The target is a beta/gamma crystallin family protein from an unclassified Symploca.

Target sequence: MSSIDSKLQELHTIPGVEDLSQENAATCSGGAITLYGLRNHRGANISFQGGAISNLNNLNFGDRASSIEITGNKPWRLWARPNFGGLSKIFLPGKYNLGIILNNNVESIARID

Starting binder, a nanobody numbered sequentially along its chain: QVQLQESGGGLVQAGGSLRLSCAASGTTLSINDVGWYRQAPGKERELVASILSSGDTDYADSVKGRFTISRDNAKNTVYLQMNSLKPEDTAVYYCAVDLNPYGSSDDDLDYWGQGTQVTVSS

Co-folded model of the target and the binder:
């Protein structure tokens, strides 16, 4: 029996609620970031399995993140402006409520490889 | 114990200028991210300017070109120079510090001042 099949089944049970791209990549290698619209990892959310998102407004999630979760072993950098501009913070894997600089102000993100 | 004290607010005519100060004790502002927020009546608190420990600054679009954030490390003080003020800049202004610049899971490391009122008459 494969636990991967069970995990993929769970991901398919929450299709398109907020964004069809959530939880659609492998969760066991480089890690992922999930942005949550409310603090304490609640509310509408969107997830990315790596790479970079230059403008979260194009996904209707700009300036909406209040908490984040980063899995795996790679840090992510979050910026207060689109196109990786302005103030930024680097987050190691873990769960966070965003602080004064980034709460409701994240517009771009990238995994640091 | 960390304490932040804002000052410099007041009543000013549209087009005028004010400089807000945020003096800190119990922490060193030059090694932390610091932001100026404002909250107008009936609105959510918004970040208008920030300065990172690296010295990088950022501004909300509504204040770019008019507001300048700076710090004086010898005085452990962060300033907000506000020029060309408009009635819509009327708000209580707060400074805040995040004592964990690499991200924190602990919100009680965020400290806020008591705020200073800025009122811009038309």
């Amino acid at each position: 029996m494969s636990s991967i099949d069970s995990k993929l089944q769970e991901l398919h049970t929450i299709p398109g609620v907020e964004d069809l791209s959530q939880e659609n990549a492998a969760t066991c290698s480089g890690g992922a970031i999930t942005l949550y619209g409310l603090r304490n990892h609640r509310g509408a959310n969107i997830s990315f399995q790596g790479g970079a998102i230059s403008n979260l407004n194009n996904l209707n999630f700009g300036d909406r993140a209040s908490s984040i979760e980063i899995t795996g072993n790679k840090p992510w950098r979050l910026w207060a402006r689109p196109n990786f501009g302005g103030l930024s913070k680097i987050f190691l894997p873990g769960k966070y409520n965003l602080g004064i600089i980034l709460n409701n102000n994240v517009e771009s993100i990238a995994r640091i490889d | 114990q960390v304490q932040l004290q804002e000052s410099g607010g007041g009543l000013v005519q549209a087009g005028g200028s004010l400089r807000l100060s945020c003096a800190a004790s119990g922490t060193t502002l030059s090694i932390n991210d610091v932001g100026w927020y404002r909250q107008a009546p009936g609105k959510e608190r918004e970040l208008v300017a920030s300065i990172l420990s690296s010295g990088d600054t950022d501004y909300a679009d509504s204040v770019k070109g008019r507001f300048t954030i700076s710090r004086d490390n010898a005085k452990n003080t962060v300033y907000l120079q506000m020029n060309s003020l408009k009635p819509e800049d009327t708000a209580v202004y707060y400074c805040a510090v995040d004592l964990n610049p690499y991200g924190s899971s602990d919100d009680d490391l965020d400290y806020w001042g008591q705020g200073t009122q800025v009122t811009v008459s038309s």

All structures and effects on binding described here are a computer model's estimates, and none has been measured.

## Variant 1

The binder's G103, in CDR3, grazes target K89, I90, F91 and Y96. G103->Y: keep or toss, binding-wise?

Prediction: Toss; binding worsens. The variant cannot be placed on the target with confidence. Glycine may allow a loop shape or a close approach that tyrosine hinders.

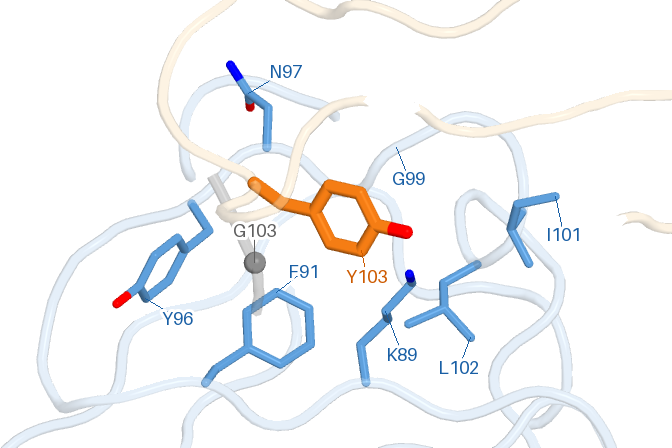
G103->Y near target K89, F91 and Y96, with the old residue gray, the new one orange and target residues blue. Each close-up shows one of several predicted models, with close polar atoms joined by dashes; some don't hold up in repeat predictions, and the text doesn't count them.

## Variant 2

In CDR2, binder D58 rests against target R81. Does D58->L leave the predicted affinity intact?

Prediction: No, affinity drops sharply, and the parent sequence stays. No reliable bound arrangement emerges. Leucine is similar in size to aspartate but uncharged, so the arginine probably favors an acidic partner.

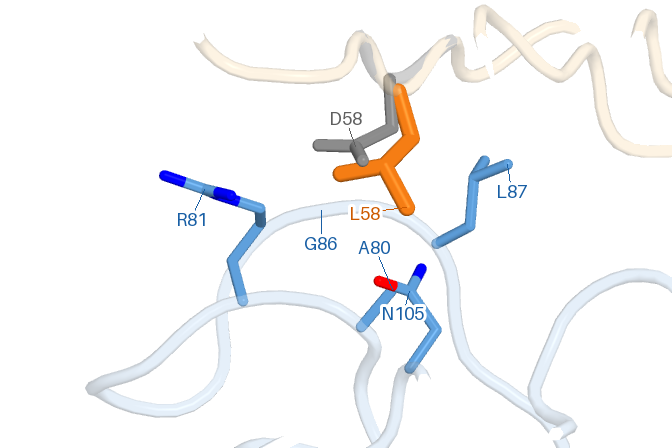
D58->L laid onto the parent's pose, near target R81, G86 and L87.

## Variant 3

The binder's G35, in CDR1, just reaches target I100 and I101. May I ask whether G35->D reduces the modelled hold on the target?

Prediction: Yes, the hold is greatly reduced, so glycine stays. The binder's placement is uncertain, but burying a charge beside two hydrophobic isoleucines is likely to be costly.

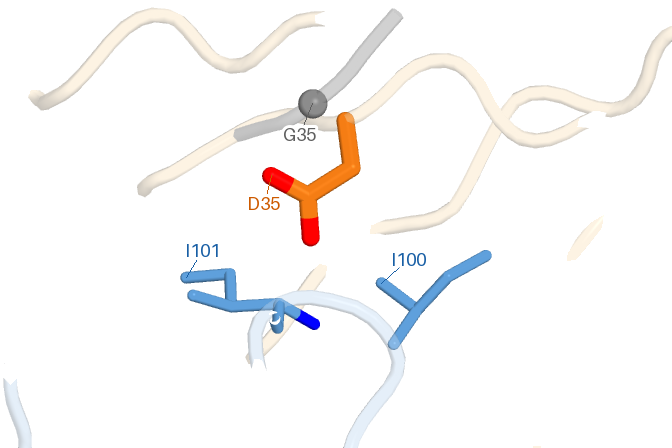
G35->D beside target I100 and I101.

## Variant 4

In the binder's CDR3, D98 forms a salt bridge with target K89, P101 brushes that lysine, and Y102 lies against target I90. D98->A/P101->E/Y102->W: keep or toss?

Prediction: Toss; binding worsens greatly. The complex is too uncertain to show new contacts. Alanine cannot form the salt bridge, which may matter, but any of the three substitutions could contribute.

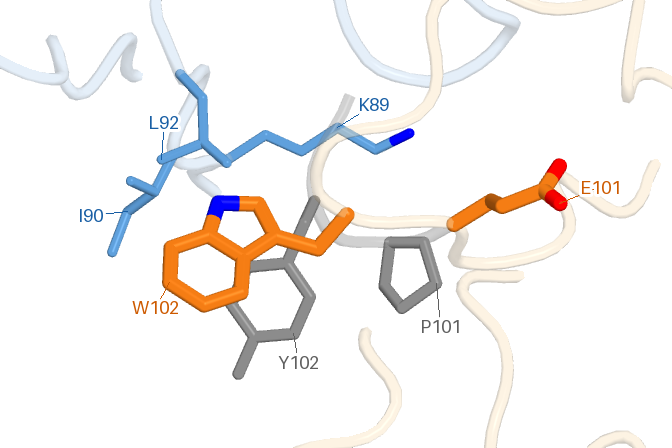
Y102->W and P101->E laid onto the parent's pose, with target K89, I90 and L92.

## Variant 5

Binder D56, in CDR2, has no lasting contact with the target. In CDR3, Y102 leans on target I90, while G103 skims target K89, I90, F91 and Y96. Does D56->W/Y102->F/G103->W leave the expected affinity intact?

Prediction: No, affinity drops, and none of the three is kept. The model settles on no convincing placement. Crowding at binder position 103 would fit variant 1, though its share cannot be separated here.

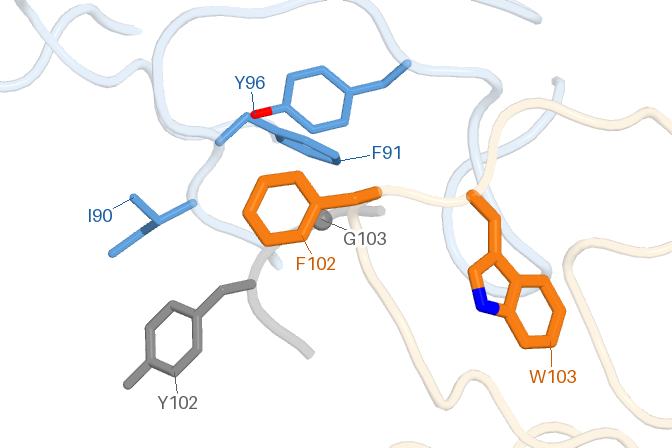
Y102->F and G103->W laid onto the parent's pose, with target I90, F91 and Y96.

## Variant 6

The binder's CDR3 residue D98 pairs its negative charge with target K89. If you don't mind my asking, does D98->Y loosen the predicted hold?

Prediction: Yes, the hold is reduced, and aspartate remains. The new contacts are unclear. This substitution and the alanine in variant 4 both remove the charge, suggesting that the salt bridge is useful.

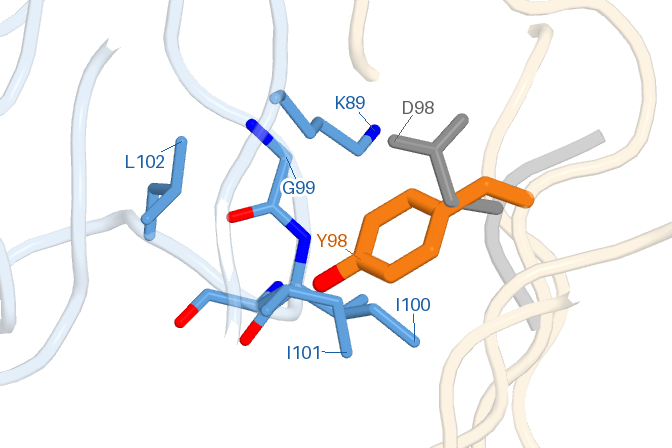
D98->Y laid onto the parent's pose, near target K89, I100 and I101.

## Variant 7

Binder V34, in CDR1, makes only glancing contact with target I101. V34->Y: keep or toss, as far as binding goes?

Prediction: Toss; binding worsens. There is no dependable pose to inspect. This position usually points into a nanobody's core, where a large ring could disturb the fold beneath the loops.

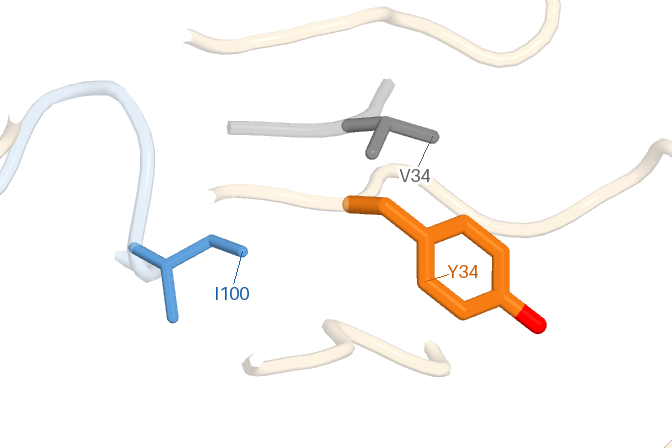
V34->Y with target I100.

## Variant 8

The binder's S50, in CDR2, sits against target L87. Is the computed affinity intact after S50->F?

Prediction: No, affinity falls, so serine stays. How the variant would dock is unresolved. Phenylalanine suits leucine chemically, but there may be too little room for it here.

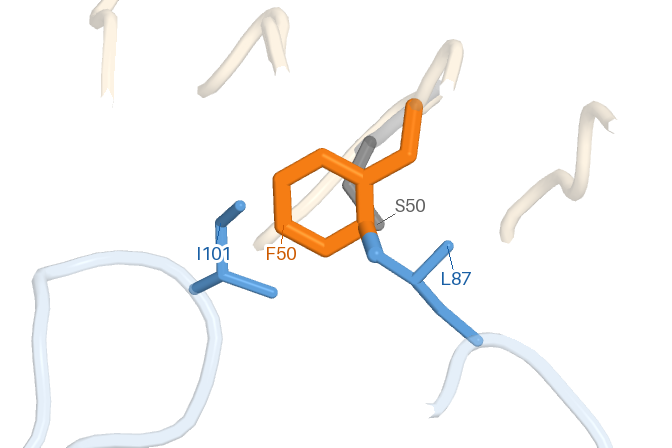
S50->F near target L87 and I101.

## Variant 9

In CDR3, binder Y102 rests on target I90. Might I ask whether Y102->E weakens the modelled grip?

Prediction: Yes, the grip weakens, and the substitution is dropped. No trustworthy complex results. Charged glutamate is probably a poorer cover for isoleucine than an aromatic ring.

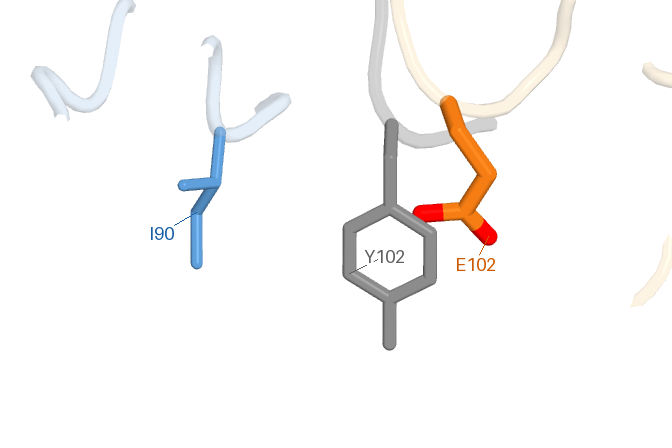
Y102->E beside target I90.

## Variant 10

The binder's P101, in CDR3, lightly touches target K89. For binding, is P101->A one to keep or toss?

Prediction: Toss; binding worsens. The pose is uncertain, and so faint an original contact hardly explains the loss. Proline may help by stiffening the loop.

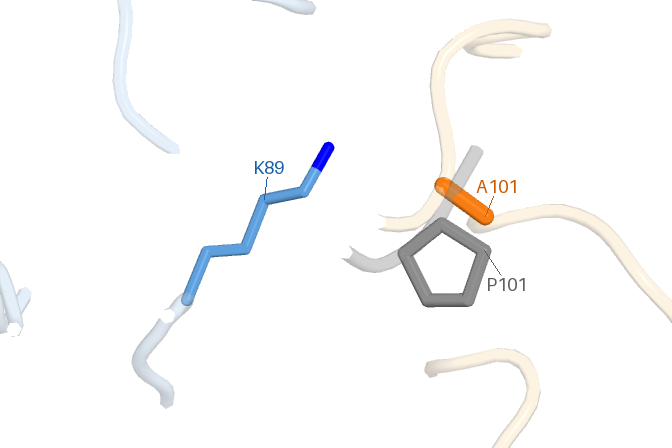
P101->A beside target K89.

## Variant 11

Binder S105, in CDR3, lies against target Y96. Does S105->N leave the predicted affinity where it is?

Prediction: No, affinity actually increases, and this becomes the parent sequence. N105 keeps the contact with target Y96 and hydrogen-bonds to the backbone of target K95 and N97. Its amide probably reaches groups that the shorter serine cannot.

Elsewhere, binder Y37 trades its packing and hydrogen bond at target I100 for contact with target L87, which binder L52 leaves. The backbone of binder Y59 gains a hydrogen bond to target R81, and binder D110 meets target I101.

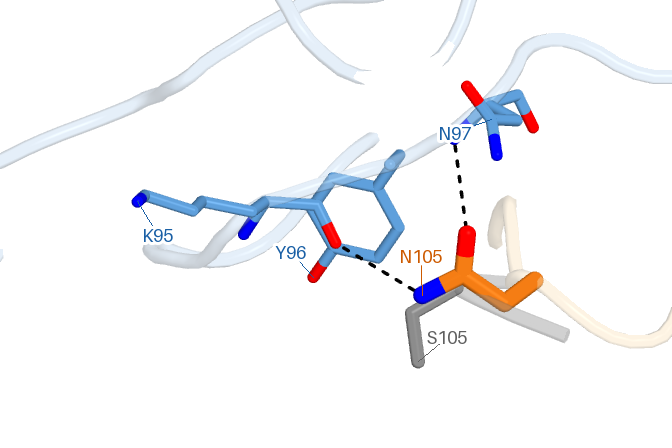
S105->N with target K95, Y96 and N97.

## Variant 12

In the new parent sequence, CDR2 residue S50 still touches target L87. Forgive my asking, but does S50->T reduce the expected hold?

Prediction: Yes, the hold is reduced, and serine is retained. T50 sits against target G86 instead, and binder N105 loses its hydrogen bond to the backbone of target K95. Together with variant 8, this suggests that even a little extra bulk fits poorly.

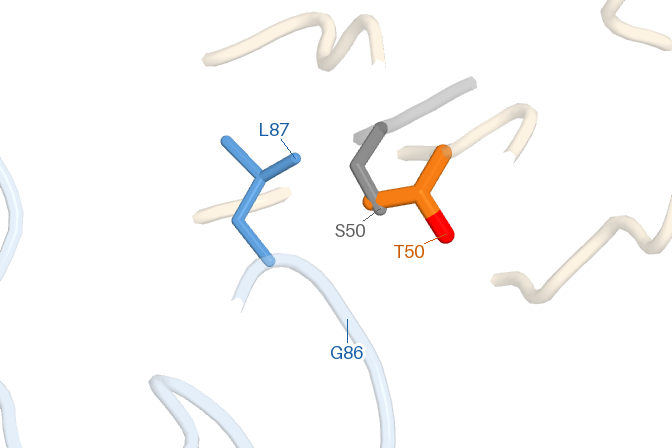
S50->T with target G86 and L87.

## Variant 13

The backbone of binder Y59, in CDR2, hydrogen-bonds to target R81. In CDR3, Y102 covers target I90 and L92, while N105 touches target Y96 and bonds to the backbone on either side of it. Y59->I/Y102->D/N105->Q: keep or toss, binding-wise?

Prediction: Toss; binding worsens greatly. The binder adopts a different pose, though I59 keeps the backbone bond. Binder D102 forms a salt bridge with target K89, contacts target F91 and L98, and hydrogen-bonds to the backbone of target N97 and G99. Binder Q105 only grazes target N97.

The new contacts apparently fail to make up for those of the tyrosine and asparagine, but no single substitution can be blamed.

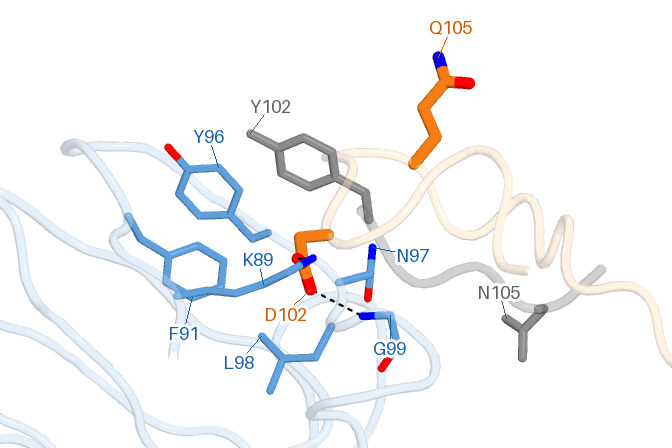
Y102->D and N105->Q, with the old binder laid onto the new pose, near target K89, F91, N97 and L98.

## Variant 14

The binder's G35, in CDR1, now lies just within reach of target L87. Does G35->I leave the computed affinity unchanged?

Prediction: No, affinity rises greatly, and the substitution joins the parent sequence. I35 nestles against target L87 and the pose shifts. Binder Y37 returns from target L87 to I100, binder L52 regains target L87, and binder D106 forms a salt bridge with target R39. Hydrogen bonds from binder Y37 to target I101 and from binder Y59 to target R81 are lost.

Isoleucine probably fills a hydrophobic gap left by glycine. The contrast with aspartate in variant 3 suggests that the filling must be nonpolar.

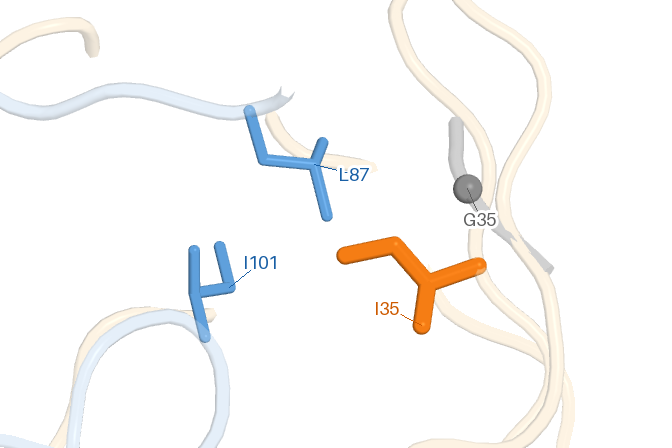
G35->I with target L87 and I101.

## Variant 15

Binder L52, in CDR2, contacts target G86 and L87. In CDR3, D108 has no steady target partner, and L109 presses on target I100 and I101. May I ask whether L52->V/D108->Q/L109->I reduces the predicted hold?

Prediction: No, the hold becomes firmer, and all three enter the parent sequence. V52 and I109 keep the same partners, while Q108 brushes target I100. Binder D107 gains a backbone-to-backbone hydrogen bond with target I100, binder W112 settles against that residue, and binder D98 meets target I101. Binder N105 loses its packing against target Y96.

The reshaped side chains and the removal of a charge may seat the loops more snugly, but their separate effects are unknown.

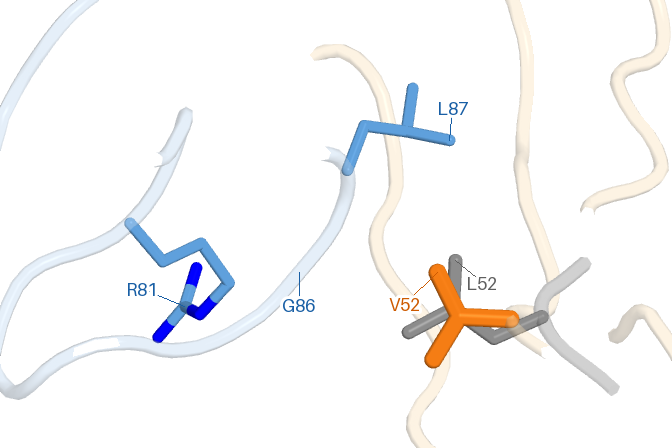
L52->V near target R81, G86 and L87.

## Variant 16

In CDR1, binder D33 now rests against target L87. D33->Y: keep or toss?

Prediction: Toss; binding worsens. Y33 contacts target I4, L87 and S88 and hydrogen-bonds to that serine. These added contacts do not explain the loss.

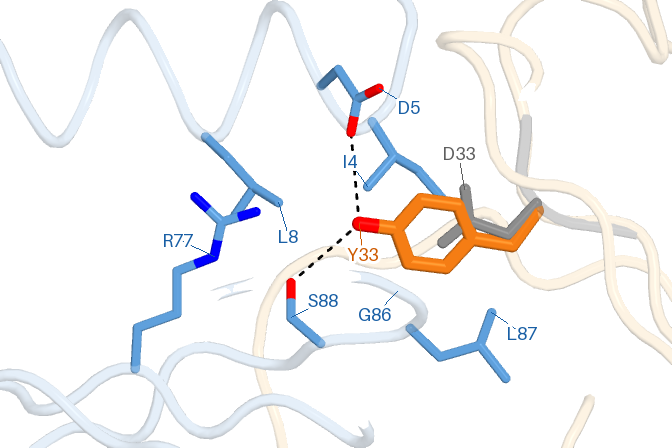
D33->Y, with the old binder laid onto the new pose, near target I4, L87 and S88.

## Variant 17

The binder's N105, in CDR3, hydrogen-bonds to the backbone of target N97. Does N105->Y leave the modelled affinity intact?

Prediction: No, affinity drops steeply, so asparagine stays. Y105 only skims target K95, Y96 and N97. Binder D106 and D107 also lose their backbone hydrogen bonds with target N97 and I100, respectively. The compact amide seems to anchor this stretch of loop better than serine, glutamine or tyrosine does.

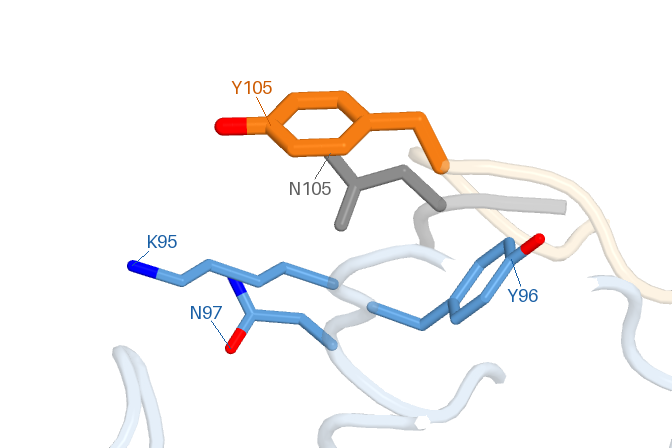
N105->Y with target K95, Y96 and N97.

## The resulting design

The best design is variant 15, which carries G35->I/L52->V/S105->N/D108->Q/L109->I. It is predicted to bind far better than the starting nanobody, and its interface is modelled with confidence.

Final sequence: QVQLQESGGGLVQAGGSLRLSCAASGTTLSINDVIWYRQAPGKERELVASIVSSGDTDYADSVKGRFTISRDNAKNTVYLQMNSLKPEDTAVYYCAVDLNPYGSNDDQIDYWGQGTQVTVSS

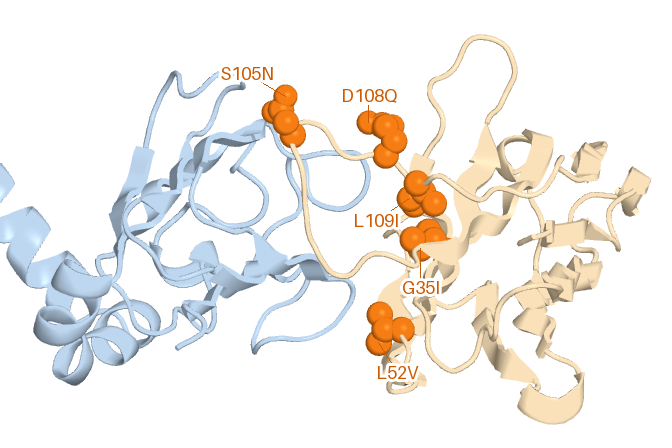
The whole final complex, with the target pale blue, the binder pale orange and the side chains that differ from the start as orange spheres.

## What does this target want from a binder?

The predictions favor close hydrophobic cover for target L87, I100 and I101. Binder I35 brings the largest single gain and is joined by aliphatic V52 and I109 and by the framework aromatics Y37 and W112. Binder Y102 supplies a ring against target I90.

Around this patch, they favor acidic partners for the target's basic residues: binder D58 for target R81, binder D98 for target K89, and binder D106 for target R39. They also favor a CDR3 that hydrogen-bonds along the target's backbone. Binder P101 and G103 pair with target I90, binder N105 and D106 with target N97, and binder D107 with target I100.

On the binder, the predictions argue against a negative charge at 35 or 102, removing the acid at 58 or 98, replacing the proline at 101, and enlarging the serine at 50. They also disfavor aromatic rings at 33, 34, 103 and 105, even where a ring touches more of the target.